# A Nanobody on a YCII-Related Domain: Side-Chain Replacements at One Interface

The target was a bacterial YCII-related domain-containing protein. The binder was a nanobody, a single antibody domain that meets its target mainly through three loops, CDR1, CDR2 and CDR3. Residues are numbered sequentially along each chain shown.

Target sequence: MFVVLIHYTKPLAEVDLHKPAHSAYLDQFYANKTMIVSGRRVDGRGGVLIANIASRAELDKLIASDPYKLNGVAEYEVIDFHPGKYAQEFGAFIHATPVINELRPDTPIPGGDVGTTSR

Starting nanobody sequence: DVQLVESGGGLVQPGGSLRLSCAASESIEDWMNLAWYRQGPGEQRELVAVIFFLGGTYYADSVKGRFTISRDNAKNMVYLLMSNLRPEDTAVYYCNRYGKGPWGQGTQVTVSS

Folding the sequences together gives this model.
Amino acid sequence: MFVVLIHYTKPLAEVDLHKPAHSAYLDQFYANKTMIVSGRRVDGRGGVLIANIASRAELDKLIASDPYKLNGVAEYEVIDFHPGKYAQEFGAFIHATPVINELRPDTPIPGGDVGTTSR
Amino acid sequence: DVQLVESGGGLVQPGGSLRLSCAASESIEDWMNLAWYRQGPGEQRELVAVIFFLGGTYYADSVKGRFTISRDNAKNMVYLLMSNLRPEDTAVYYCNRYGKGPWGQGTQVTVSS
């Protein structure tokens, strides 16, 4: 499970130009429990993401596609941890570790018909 | 190198419609984000719309409610349906992997009476 610290590298007014796109990007991952929670840091200098995704490599694909990353307004710090203790209701996130390519609702991935970037 | 080829631009009257197409030289099935940008005369290239790999969309305020982005992964195509076009929509339109990789030549859209 990952904690991602977002550090803004531009003034908040410039970061906020990209906030609607960043929010729309993140919304995709809540429905499938990949994104657990996200929010702006209280100090206003960045954000926090908590994600349950299969690997650091899959998380890096997510981060690389973030509108904040692509527009050069943020840097990212990743903490990989094992959830050792959790509230009972949080168990739904502990046992689900989706791979990004398996989250596509509009394109099934049949055997032998592969258009992946894994190569 | 991946190639993205824009088409479907042209001259149109105010209030008219166009559908832009973008053909990719390889499968887009695993591409996370696809976007349309535009660059008007003497202006910087600006983001118009994004489609994310799970089907979520984003639109710039200037085009919201008038433009529709879509993707067809089976055909390696990205589309921009433009409706109720205005003179300020006049630009060269580019598709891109949300700012990643090379830019194509674009397709000219001209909206004039």

In the starting model, CDR2 supplied much of the contact. The binder's Phe52 packed on the target's Ala24, Tyr25 and Gln28, and Phe53 lay against Ile100 and Arg104. Leu54 packed on Gln28, Phe29 and Leu103, while its backbone hydrogen-bonded to Gln28. Tyr58 covered Pro20 and Ala21.

From CDR1, the binder's Met32 packed on the target's Ser65 and Ile100, the Asn33 side chain hydrogen-bonded to the backbone of Ser65, and the backbone of Glu29 hydrogen-bonded to Arg104. From CDR3, Tyr98 packed on Pro67 and Leu70, and Lys100 also touched Leu70. One feature looked unfavorable: the framework residue Arg71 sat near the target's Arg104, which carries the same charge.

The structures and the binding outcomes described here were all computed, not measured, so each effect is a prediction. Each candidate was compared with the baseline, meaning the best design reached by that point.

## 1. Phe52Leu, Leu54Asn and Tyr58Val

Predicted binding with Phe52Leu, Leu54Asn and Tyr58Val worsened, and the starting design remained the baseline. All three residues belonged to CDR2 and packed on the target: Phe52 on Ala24, Tyr25 and Gln28, Leu54 on Gln28, Phe29 and Leu103, and Tyr58 on Pro20 and Ala21. The model did not place the new side chains reliably. Polar asparagine probably suited the greasy neighbors of position 54 poorly, but the three effects cannot be separated here.

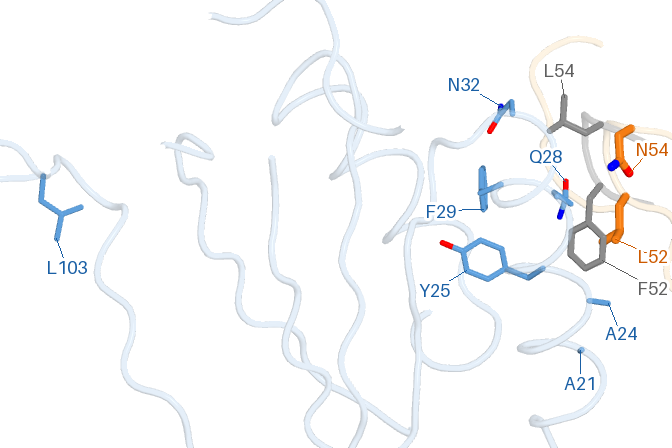
Close-up of Phe52Leu and Leu54Asn, with the old side chains in gray, the new ones in orange and target residues including Ala24, Tyr25, Gln28 and Phe29 in blue. In every panel, a dashed line is a polar contact in that particular model; the description keeps to bonds found in a majority of the models.

## 2. Leu54Ile

For the binder in complex with the target, the Leu54Ile variant was a predicted affinity-reducing change, and it was not carried forward. In the baseline, Leu54 packed on the target's Gln28, Phe29 and Leu103. No dependable position was obtained for Ile54. Leucine and isoleucine are equally nonpolar and equal in size, so the result hints that side-chain shape mattered at this position.

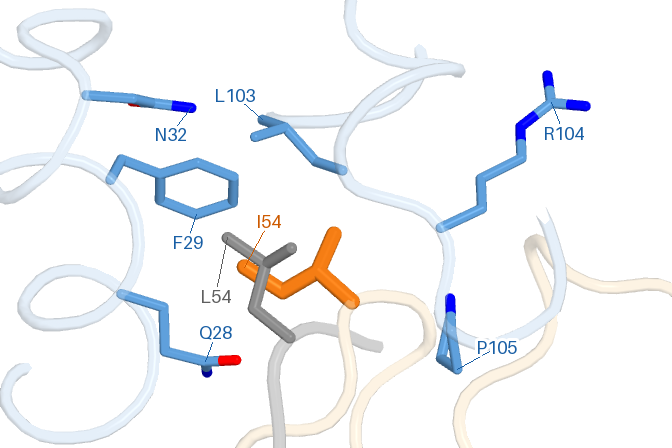
Close-up of Leu54Ile with the target's Gln28, Phe29, Asn32, Leu103, Arg104 and Pro105.

## 3. Phe52Met

In the Phe52Met variant, the predicted bond with the target was weaker than in the baseline, which stayed unchanged. Phe52 had packed on the target's Ala24, Tyr25 and Gln28. Methionine is also nonpolar but has no aromatic ring, and loss of the ring is a plausible reason for the decline. The contacts of Met52 itself remained uncertain.

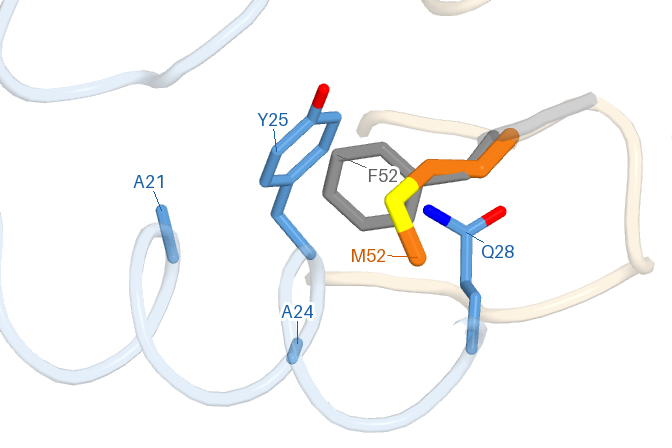
Close-up of Phe52Met, the variant laid onto the earlier design's pose, with the target's Ala21, Ala24, Tyr25 and Gln28.

## 4. Phe52Leu

Predicted binding with Phe52Leu worsened, so phenylalanine stayed in the baseline. This candidate isolated one replacement from the first trio and showed that it was unfavorable by itself. Leucine, like methionine, is nonpolar but lacks the ring that had packed on the target's Ala24, Tyr25 and Gln28. The model gave no trustworthy placement for Leu52, so the new contacts cannot be described.

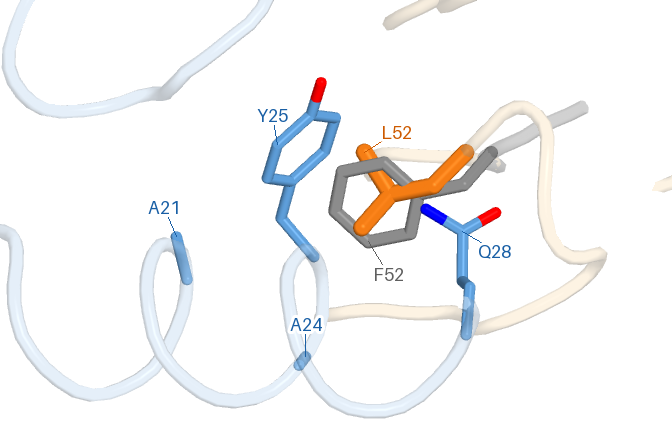
Close-up of Phe52Leu, the variant laid onto the earlier design's pose, with the target's Ala21, Ala24, Tyr25 and Gln28.

## 5. Phe52Leu, Phe53Thr and Tyr98His

For the binder in complex with the target, the Phe52Leu, Phe53Thr and Tyr98His variant was a predicted affinity-reducing change, and the baseline stood. Before replacement, Phe53 packed on the target's Ile100 and Arg104, and Tyr98 in CDR3 packed on Pro67 and Leu70. Phe52Leu had already proved unfavorable alone and may account for some of the loss. The shares of Thr53 and His98 remained unknown, as did their modelled contacts.

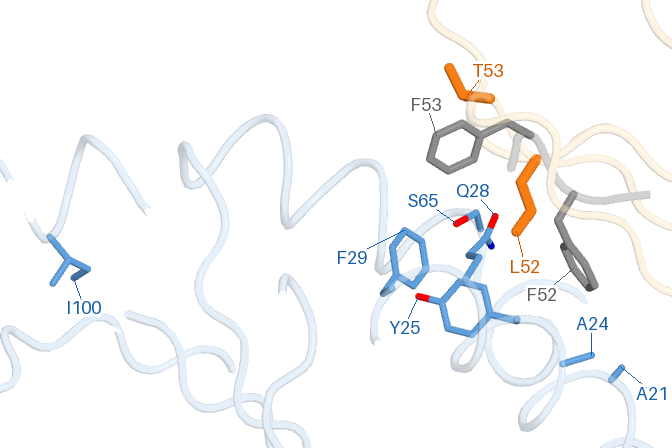
Close-up of Phe52Leu and Phe53Thr with target residues including Ala24, Tyr25, Gln28, Phe29 and Ile100.

## 6. Phe53Val, Leu54Met and Tyr58His

In the Phe53Val, Leu54Met and Tyr58His variant, the predicted bond with the target was stronger than in the baseline, and this candidate became the new baseline. Met54 kept Leu54's packing on the target's Gln28, Phe29 and Leu103, along with the backbone hydrogen bond to Gln28. His58 still packed on Pro20 and Ala21. Val53 gave up Phe53's packing on Ile100 and Arg104, but its backbone now hydrogen-bonded to Gln28. Elsewhere, the binder's Met32 gained contact with Tyr25. The added hydrogen bond may have helped, though no single replacement can be credited.

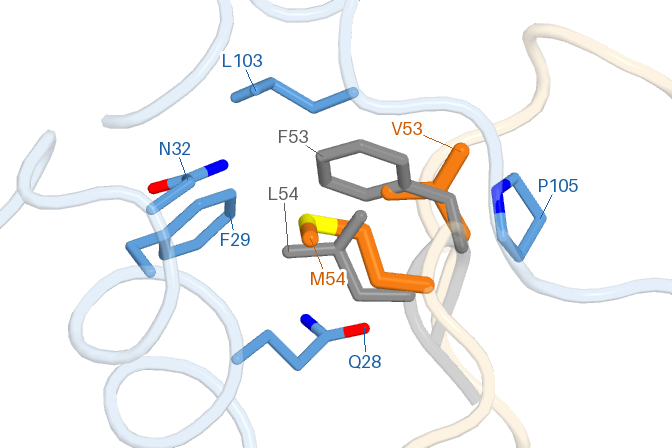
Close-up of Leu54Met and Phe53Val, the old binder laid onto the new pose, with the target's Gln28, Phe29, Asn32, Leu103 and Pro105.

## 7. Met32Gln, Asn33Ile and Gly56Thr

Predicted binding with Met32Gln, Asn33Ile and Gly56Thr worsened by a large margin, and the baseline was kept. Met32 had packed on the target's Tyr25, Ser65 and Ile100, the Asn33 side chain had hydrogen-bonded to the backbone of Ser65, and Gly56 had only grazed Gln28. None of the replacements settled into a reliable position. Polar glutamine was probably a poor substitute for methionine beside Tyr25 and Ile100, but the combined result does not isolate it.

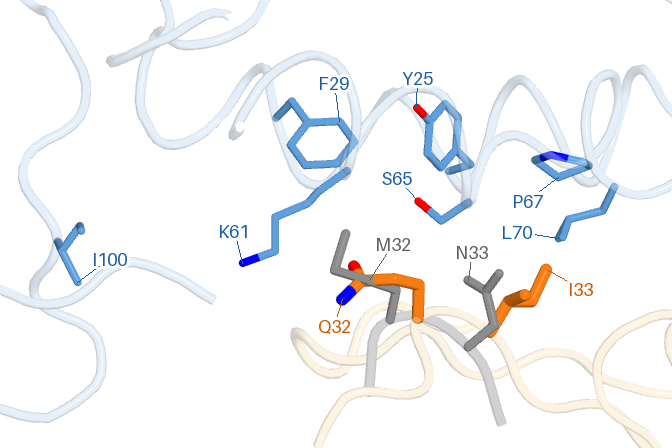
Close-up of Met32Gln and Asn33Ile with target residues including Tyr25, Ser65, Leu70 and Ile100.

## 8. Phe52Tyr and Gly55Phe

For the binder in complex with the target, the Phe52Tyr and Gly55Phe variant was a strongly affinity-reducing change by prediction, and it was set aside. Phe52 now packed on the target's Pro67 as well as Ala24, Tyr25 and Gln28, while Gly55 lay only lightly against Gln28 and Pro105. Tyrosine kept the ring at position 52, but phenylalanine put a large side chain where glycine had none. Crowding at position 55 is therefore a reasonable suspicion, though neither replacement was tested alone.

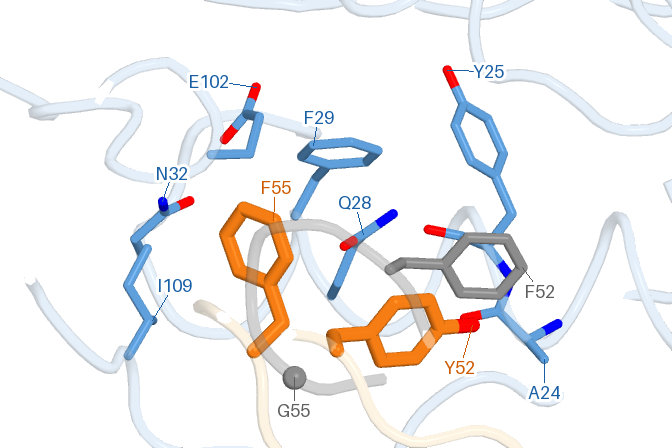
Close-up of Phe52Tyr and Gly55Phe with target residues including Ala24, Tyr25, Gln28 and Phe29.

## 9. Gly99Thr

In the Gly99Thr variant, the predicted bond with the target was stronger than in the baseline, and Thr99 was carried forward. Neither glycine nor threonine made a lasting contact with the target at this CDR3 position. The model even lost two contacts elsewhere: the binder's Phe52 with the target's Pro67, and Lys100 with Leu70. The contacts do not explain the improvement.

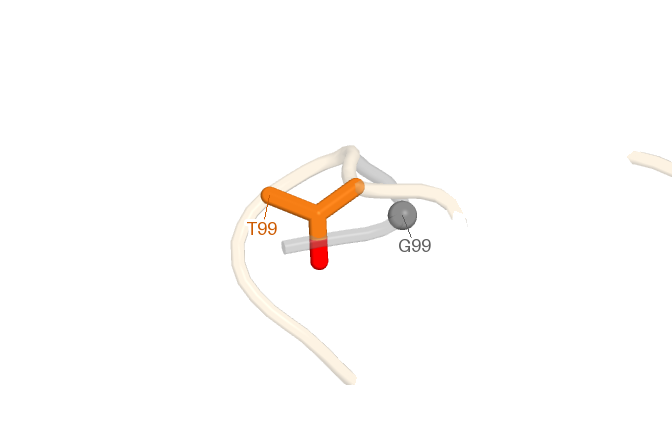
Close-up of Gly99Thr, with no target residue close enough to be drawn.

## 10. Leu34Met

Predicted binding with Leu34Met held at about the baseline level, so leucine was retained. Neither side chain at this CDR1 position steadily touched the target, yet the binder's pose shifted. Trp31 gained packing on the target's Phe29, Lys61 and Leu62, while Met32 lost its contacts with Tyr25, Phe29 and Ser65. The gains and losses may have offset one another.

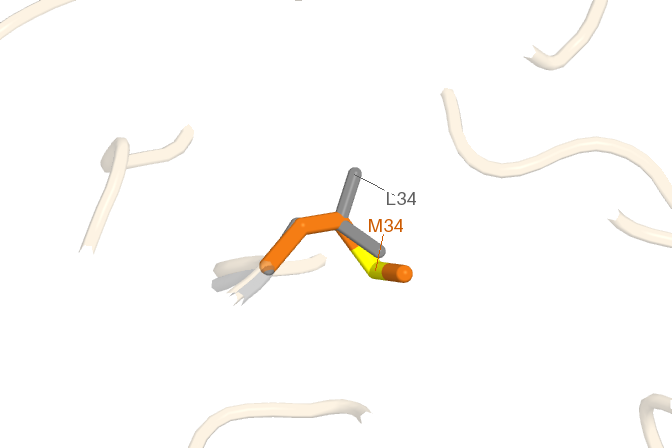
Close-up of Leu34Met, the old binder laid onto the new pose, with no target residue close enough to be drawn.

## 11. Asn33Pro and Gly101Thr

For the binder in complex with the target, the Asn33Pro and Gly101Thr variant was a predicted affinity-reducing change, and the baseline did not move. Pro33 exchanged the asparagine side chain's hydrogen bond to the backbone of the target's Ser65 for packing on Leu70. Position 101 in CDR3 made no steady contact before or after. The pose also shifted: Trp31 gained Lys61 and Ile100, the backbone of Glu29 hydrogen-bonded to Arg104, and Met32 lost Tyr25, Phe29 and Ser65. The pair alone could not show which replacement was responsible.

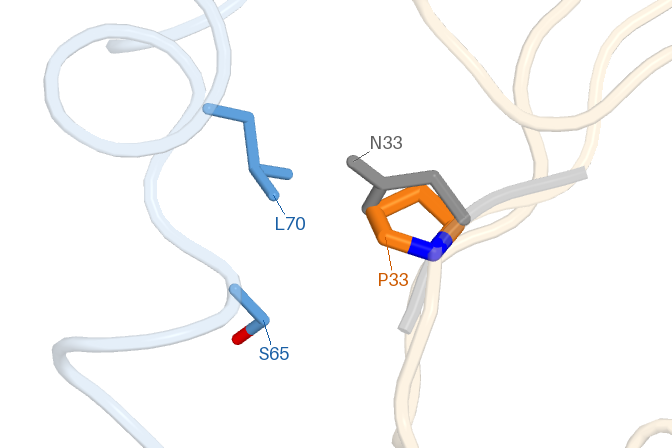
Close-up of Asn33Pro, the old binder laid onto the new pose, with the target's Ser65 and Leu70.

## 12. Gly101Thr

In the Gly101Thr variant, the predicted bond with the target was weaker than in the baseline, and glycine was kept. This candidate separated Gly101Thr from Asn33Pro and showed that threonine was unfavorable here by itself, so it may explain at least part of the pair's decline. Neither residue steadily touched the target, and the contacts give no reason for the loss.

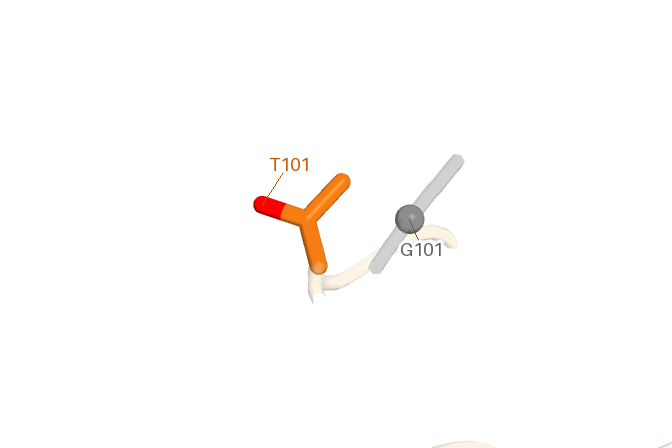
Close-up of Gly101Thr, the old binder laid onto the new pose, with no target residue close enough to be drawn.

## 13. Met32Phe

Predicted binding with Met32Phe worsened, and methionine remained in the baseline. Phe32 kept Met32's packing on the target's Tyr25, Ser65 and Ile100, exchanging Phe29 for Lys61. The pose shifted, and the binder's Phe52 and Met54 gained contacts with Pro67 and Leu103 respectively. On contacts alone this looked acceptable, so the decline is unexplained.

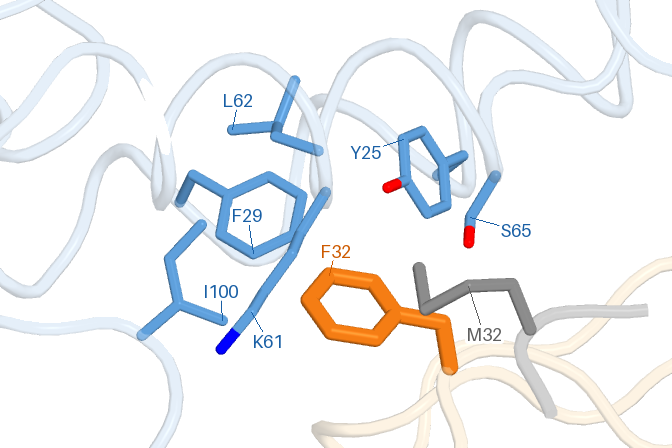
Close-up of Met32Phe with the target's Tyr25, Phe29, Lys61, Leu62, Ser65 and Ile100.

## 14. Lys100Ile

For the binder in complex with the target, the Lys100Ile variant was a predicted affinity-reducing change, and lysine was retained. In CDR3, Lys100 had packed on the target's polar Asn71, whereas Ile100 packed on greasy Leu70 after a shift in pose. The replacement removed a positive charge and gained a nonpolar contact, which apparently did not compensate.

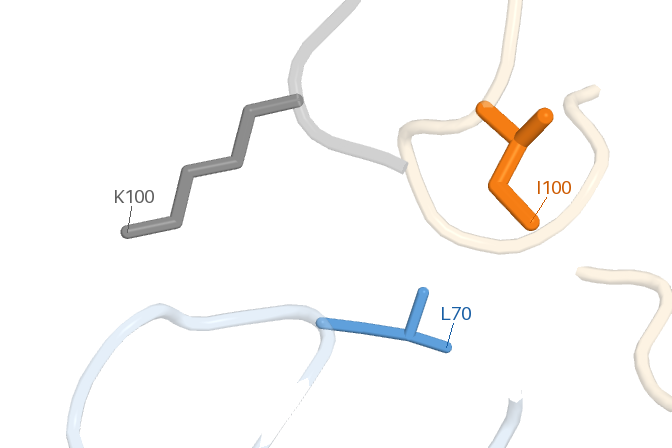
Close-up of Lys100Ile, the old binder laid onto the new pose, with the target's Leu70.

## 15. Glu29Asp and Gly101Thr

In the Glu29Asp and Gly101Thr variant, the predicted bond with the target was stronger than in the baseline, and both replacements entered the new baseline. Neither position steadily touched the target before or after. The pose shifted so that the binder's Trp31 gained Phe29, Lys61 and Leu62, while Met32 lost Tyr25, Phe29 and Ser65. Leu34Met had brought the same exchange without a gain, so it cannot be the whole explanation. Gly101Thr had been unfavorable alone, which suggests that its effect depended on Asp29, but Glu29Asp was never tested separately.

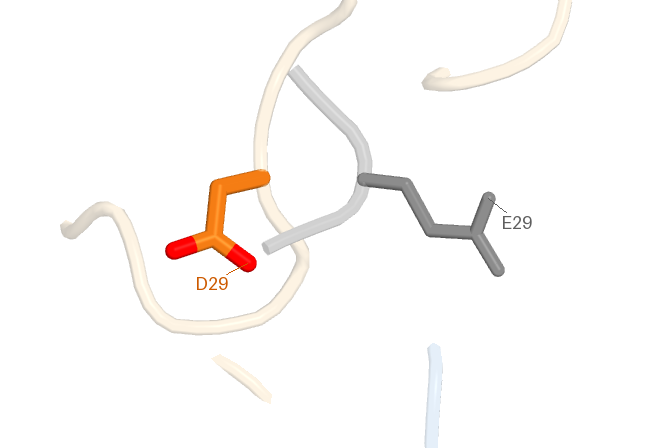
Close-up of Glu29Asp, the old binder laid onto the new pose, with no target residue close enough to be drawn.

## 16. Asn33Pro

Predicted binding with Asn33Pro improved, and proline joined the baseline. The asparagine side chain's hydrogen bond to the backbone of the target's Ser65 was lost, but Pro33 packed on Ser65 and Leu70 as the pose shifted. Nonpolar proline probably suited Leu70. Because the earlier pairing with Gly101Thr had also reached Leu70 without benefit, the surrounding sequence evidently mattered too.

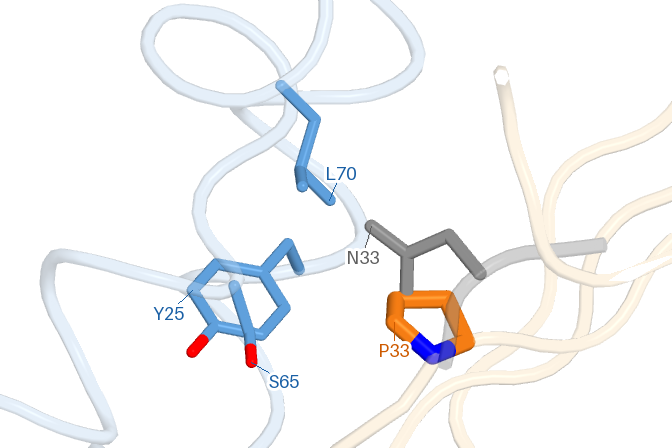
Close-up of Asn33Pro with the target's Tyr25, Ser65 and Leu70.

## 17. Thr57Ile

For the binder in complex with the target, the Thr57Ile variant was a strongly affinity-reducing change by prediction, and threonine was kept. Both side chains only skimmed the target's Ala24. The larger differences lay elsewhere: the backbones of the binder's Trp31 and Gly55 lost hydrogen bonds to Ser65 and Gln28, while Val53 gained packing on Arg104. The lost hydrogen bonds are a likely contributor.

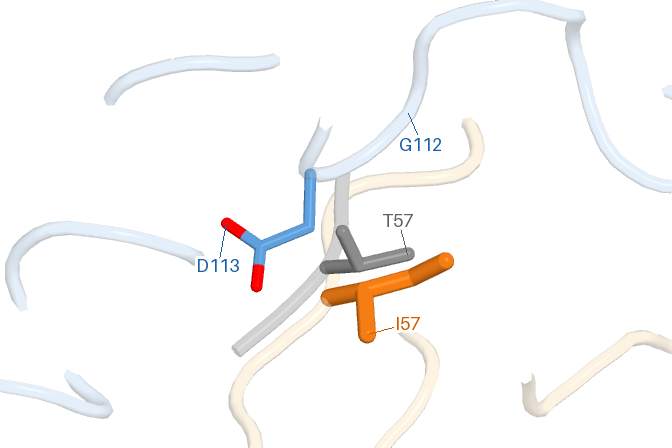
Close-up of Thr57Ile with the target's Gly112 and Asp113.

## 18. Val53Thr

In the Val53Thr variant, the predicted bond with the target was far weaker than in the baseline, and valine stayed. Val53 had packed on the target's Phe29, whereas Thr53 made only slight contact with Gln28, Phe29 and Arg104 in a shifted pose. The two side chains are similar in size, so threonine's polarity probably made it the poorer partner for Phe29.

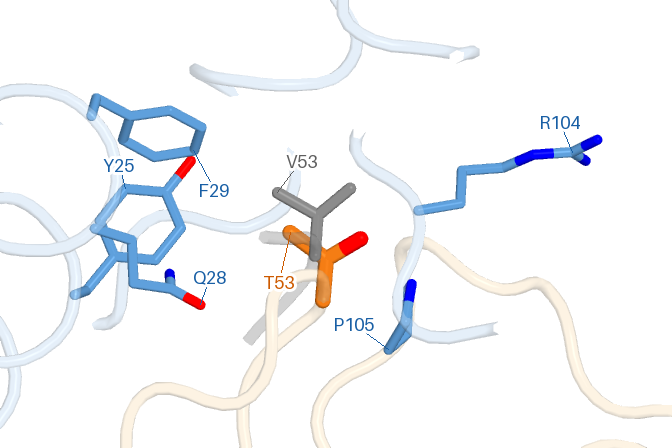
Close-up of Val53Thr with the target's Tyr25, Gln28, Phe29, Arg104 and Pro105.

## 19. Tyr98Phe

Predicted binding with Tyr98Phe worsened by a large margin, and tyrosine was retained. Tyr98 had packed on the target's Pro67 and Leu70 and hydrogen-bonded to Asn71. Phenylalanine keeps the ring but lacks the hydroxyl group, so loss of that hydrogen bond is the likeliest reason. The position of Phe98 itself was not reliably modelled.

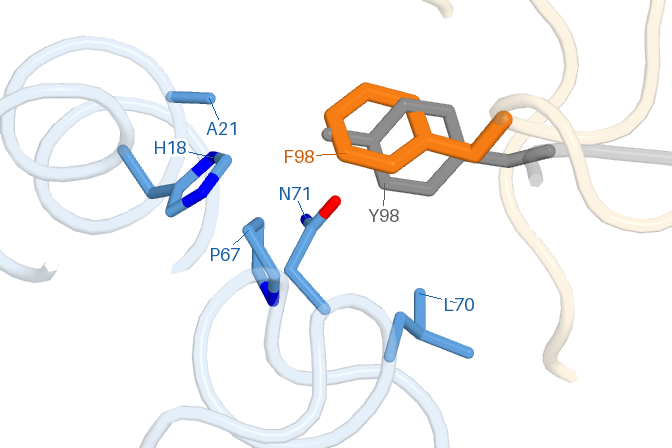
Close-up of Tyr98Phe with the target's His18, Ala21, Pro67, Leu70 and Asn71.

## The final design

The best design overall was the baseline established with Asn33Pro. It combined Glu29Asp, Asn33Pro, Phe53Val, Leu54Met, Tyr58His, Gly99Thr and Gly101Thr, and its predicted binding was far better than that of the starting design.

Final nanobody sequence: DVQLVESGGGLVQPGGSLRLSCAASESIDDWMPLAWYRQGPGEQRELVAVIFVMGGTHYADSVKGRFTISRDNAKNMVYLLMSNLRPEDTAVYYCNRYTKTPWGQGTQVTVSS

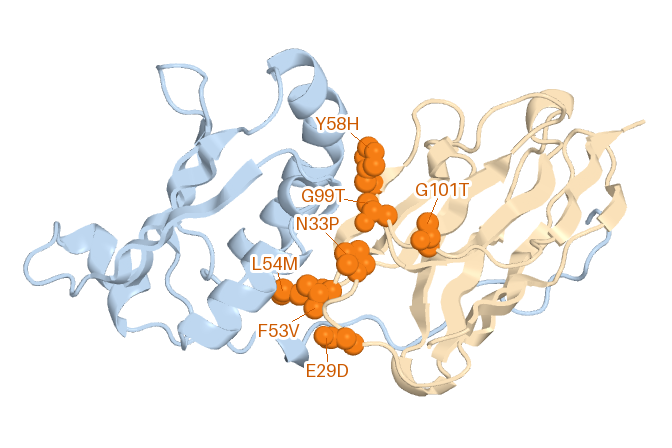
The whole final complex, with the target in pale blue, the binder in pale orange and the side chains that differ from the start as orange spheres.

## What this target wants from a binder

The predictions favor a mostly nonpolar CDR2 surface against the target's helices. Position 52 favors phenylalanine, which in the final model packed on Ala21, Ala24, Tyr25, Gln28 and Pro67. Leucine and methionine were each worse alone, while tyrosine was tested only beside Gly55Phe. Position 53 favors small, nonpolar valine against Phe29, and threonine is best avoided. At position 54, methionine appeared in an improved trio, isoleucine was unfavorable alone, and asparagine fell within a weaker trio. Histidine at position 58 kept the contact with Pro20 and Ala21, but its own effect was not isolated.

Gly55 and Gly56 are probably best left alone. In the final model their backbones hydrogen-bonded to Gln28, and candidates with larger residues there fared far worse, though always alongside other replacements. Thr57 also merits keeping.

In CDR1, Trp31 packed on the target's Phe29, Lys61, Leu62 and Ile100, though it was never replaced. Proline is favored at position 33 in the final background, against Ser65 and Leu70. Met32 is safer than phenylalanine, even though its contacts changed with the pose.

In CDR3, position 98 calls for an aromatic ring with a hydroxyl group, able to pack on Pro67 and Leu70 and hydrogen-bond to Asn71. Thr99 was favorable, and in the final model its side chain hydrogen-bonded to the backbone of Leu70. Lysine is preferred to isoleucine at position 100. Thr101 calls for caution: it was unfavorable alone and favorable only with Asp29, so a replacement's value here can depend on its neighbors.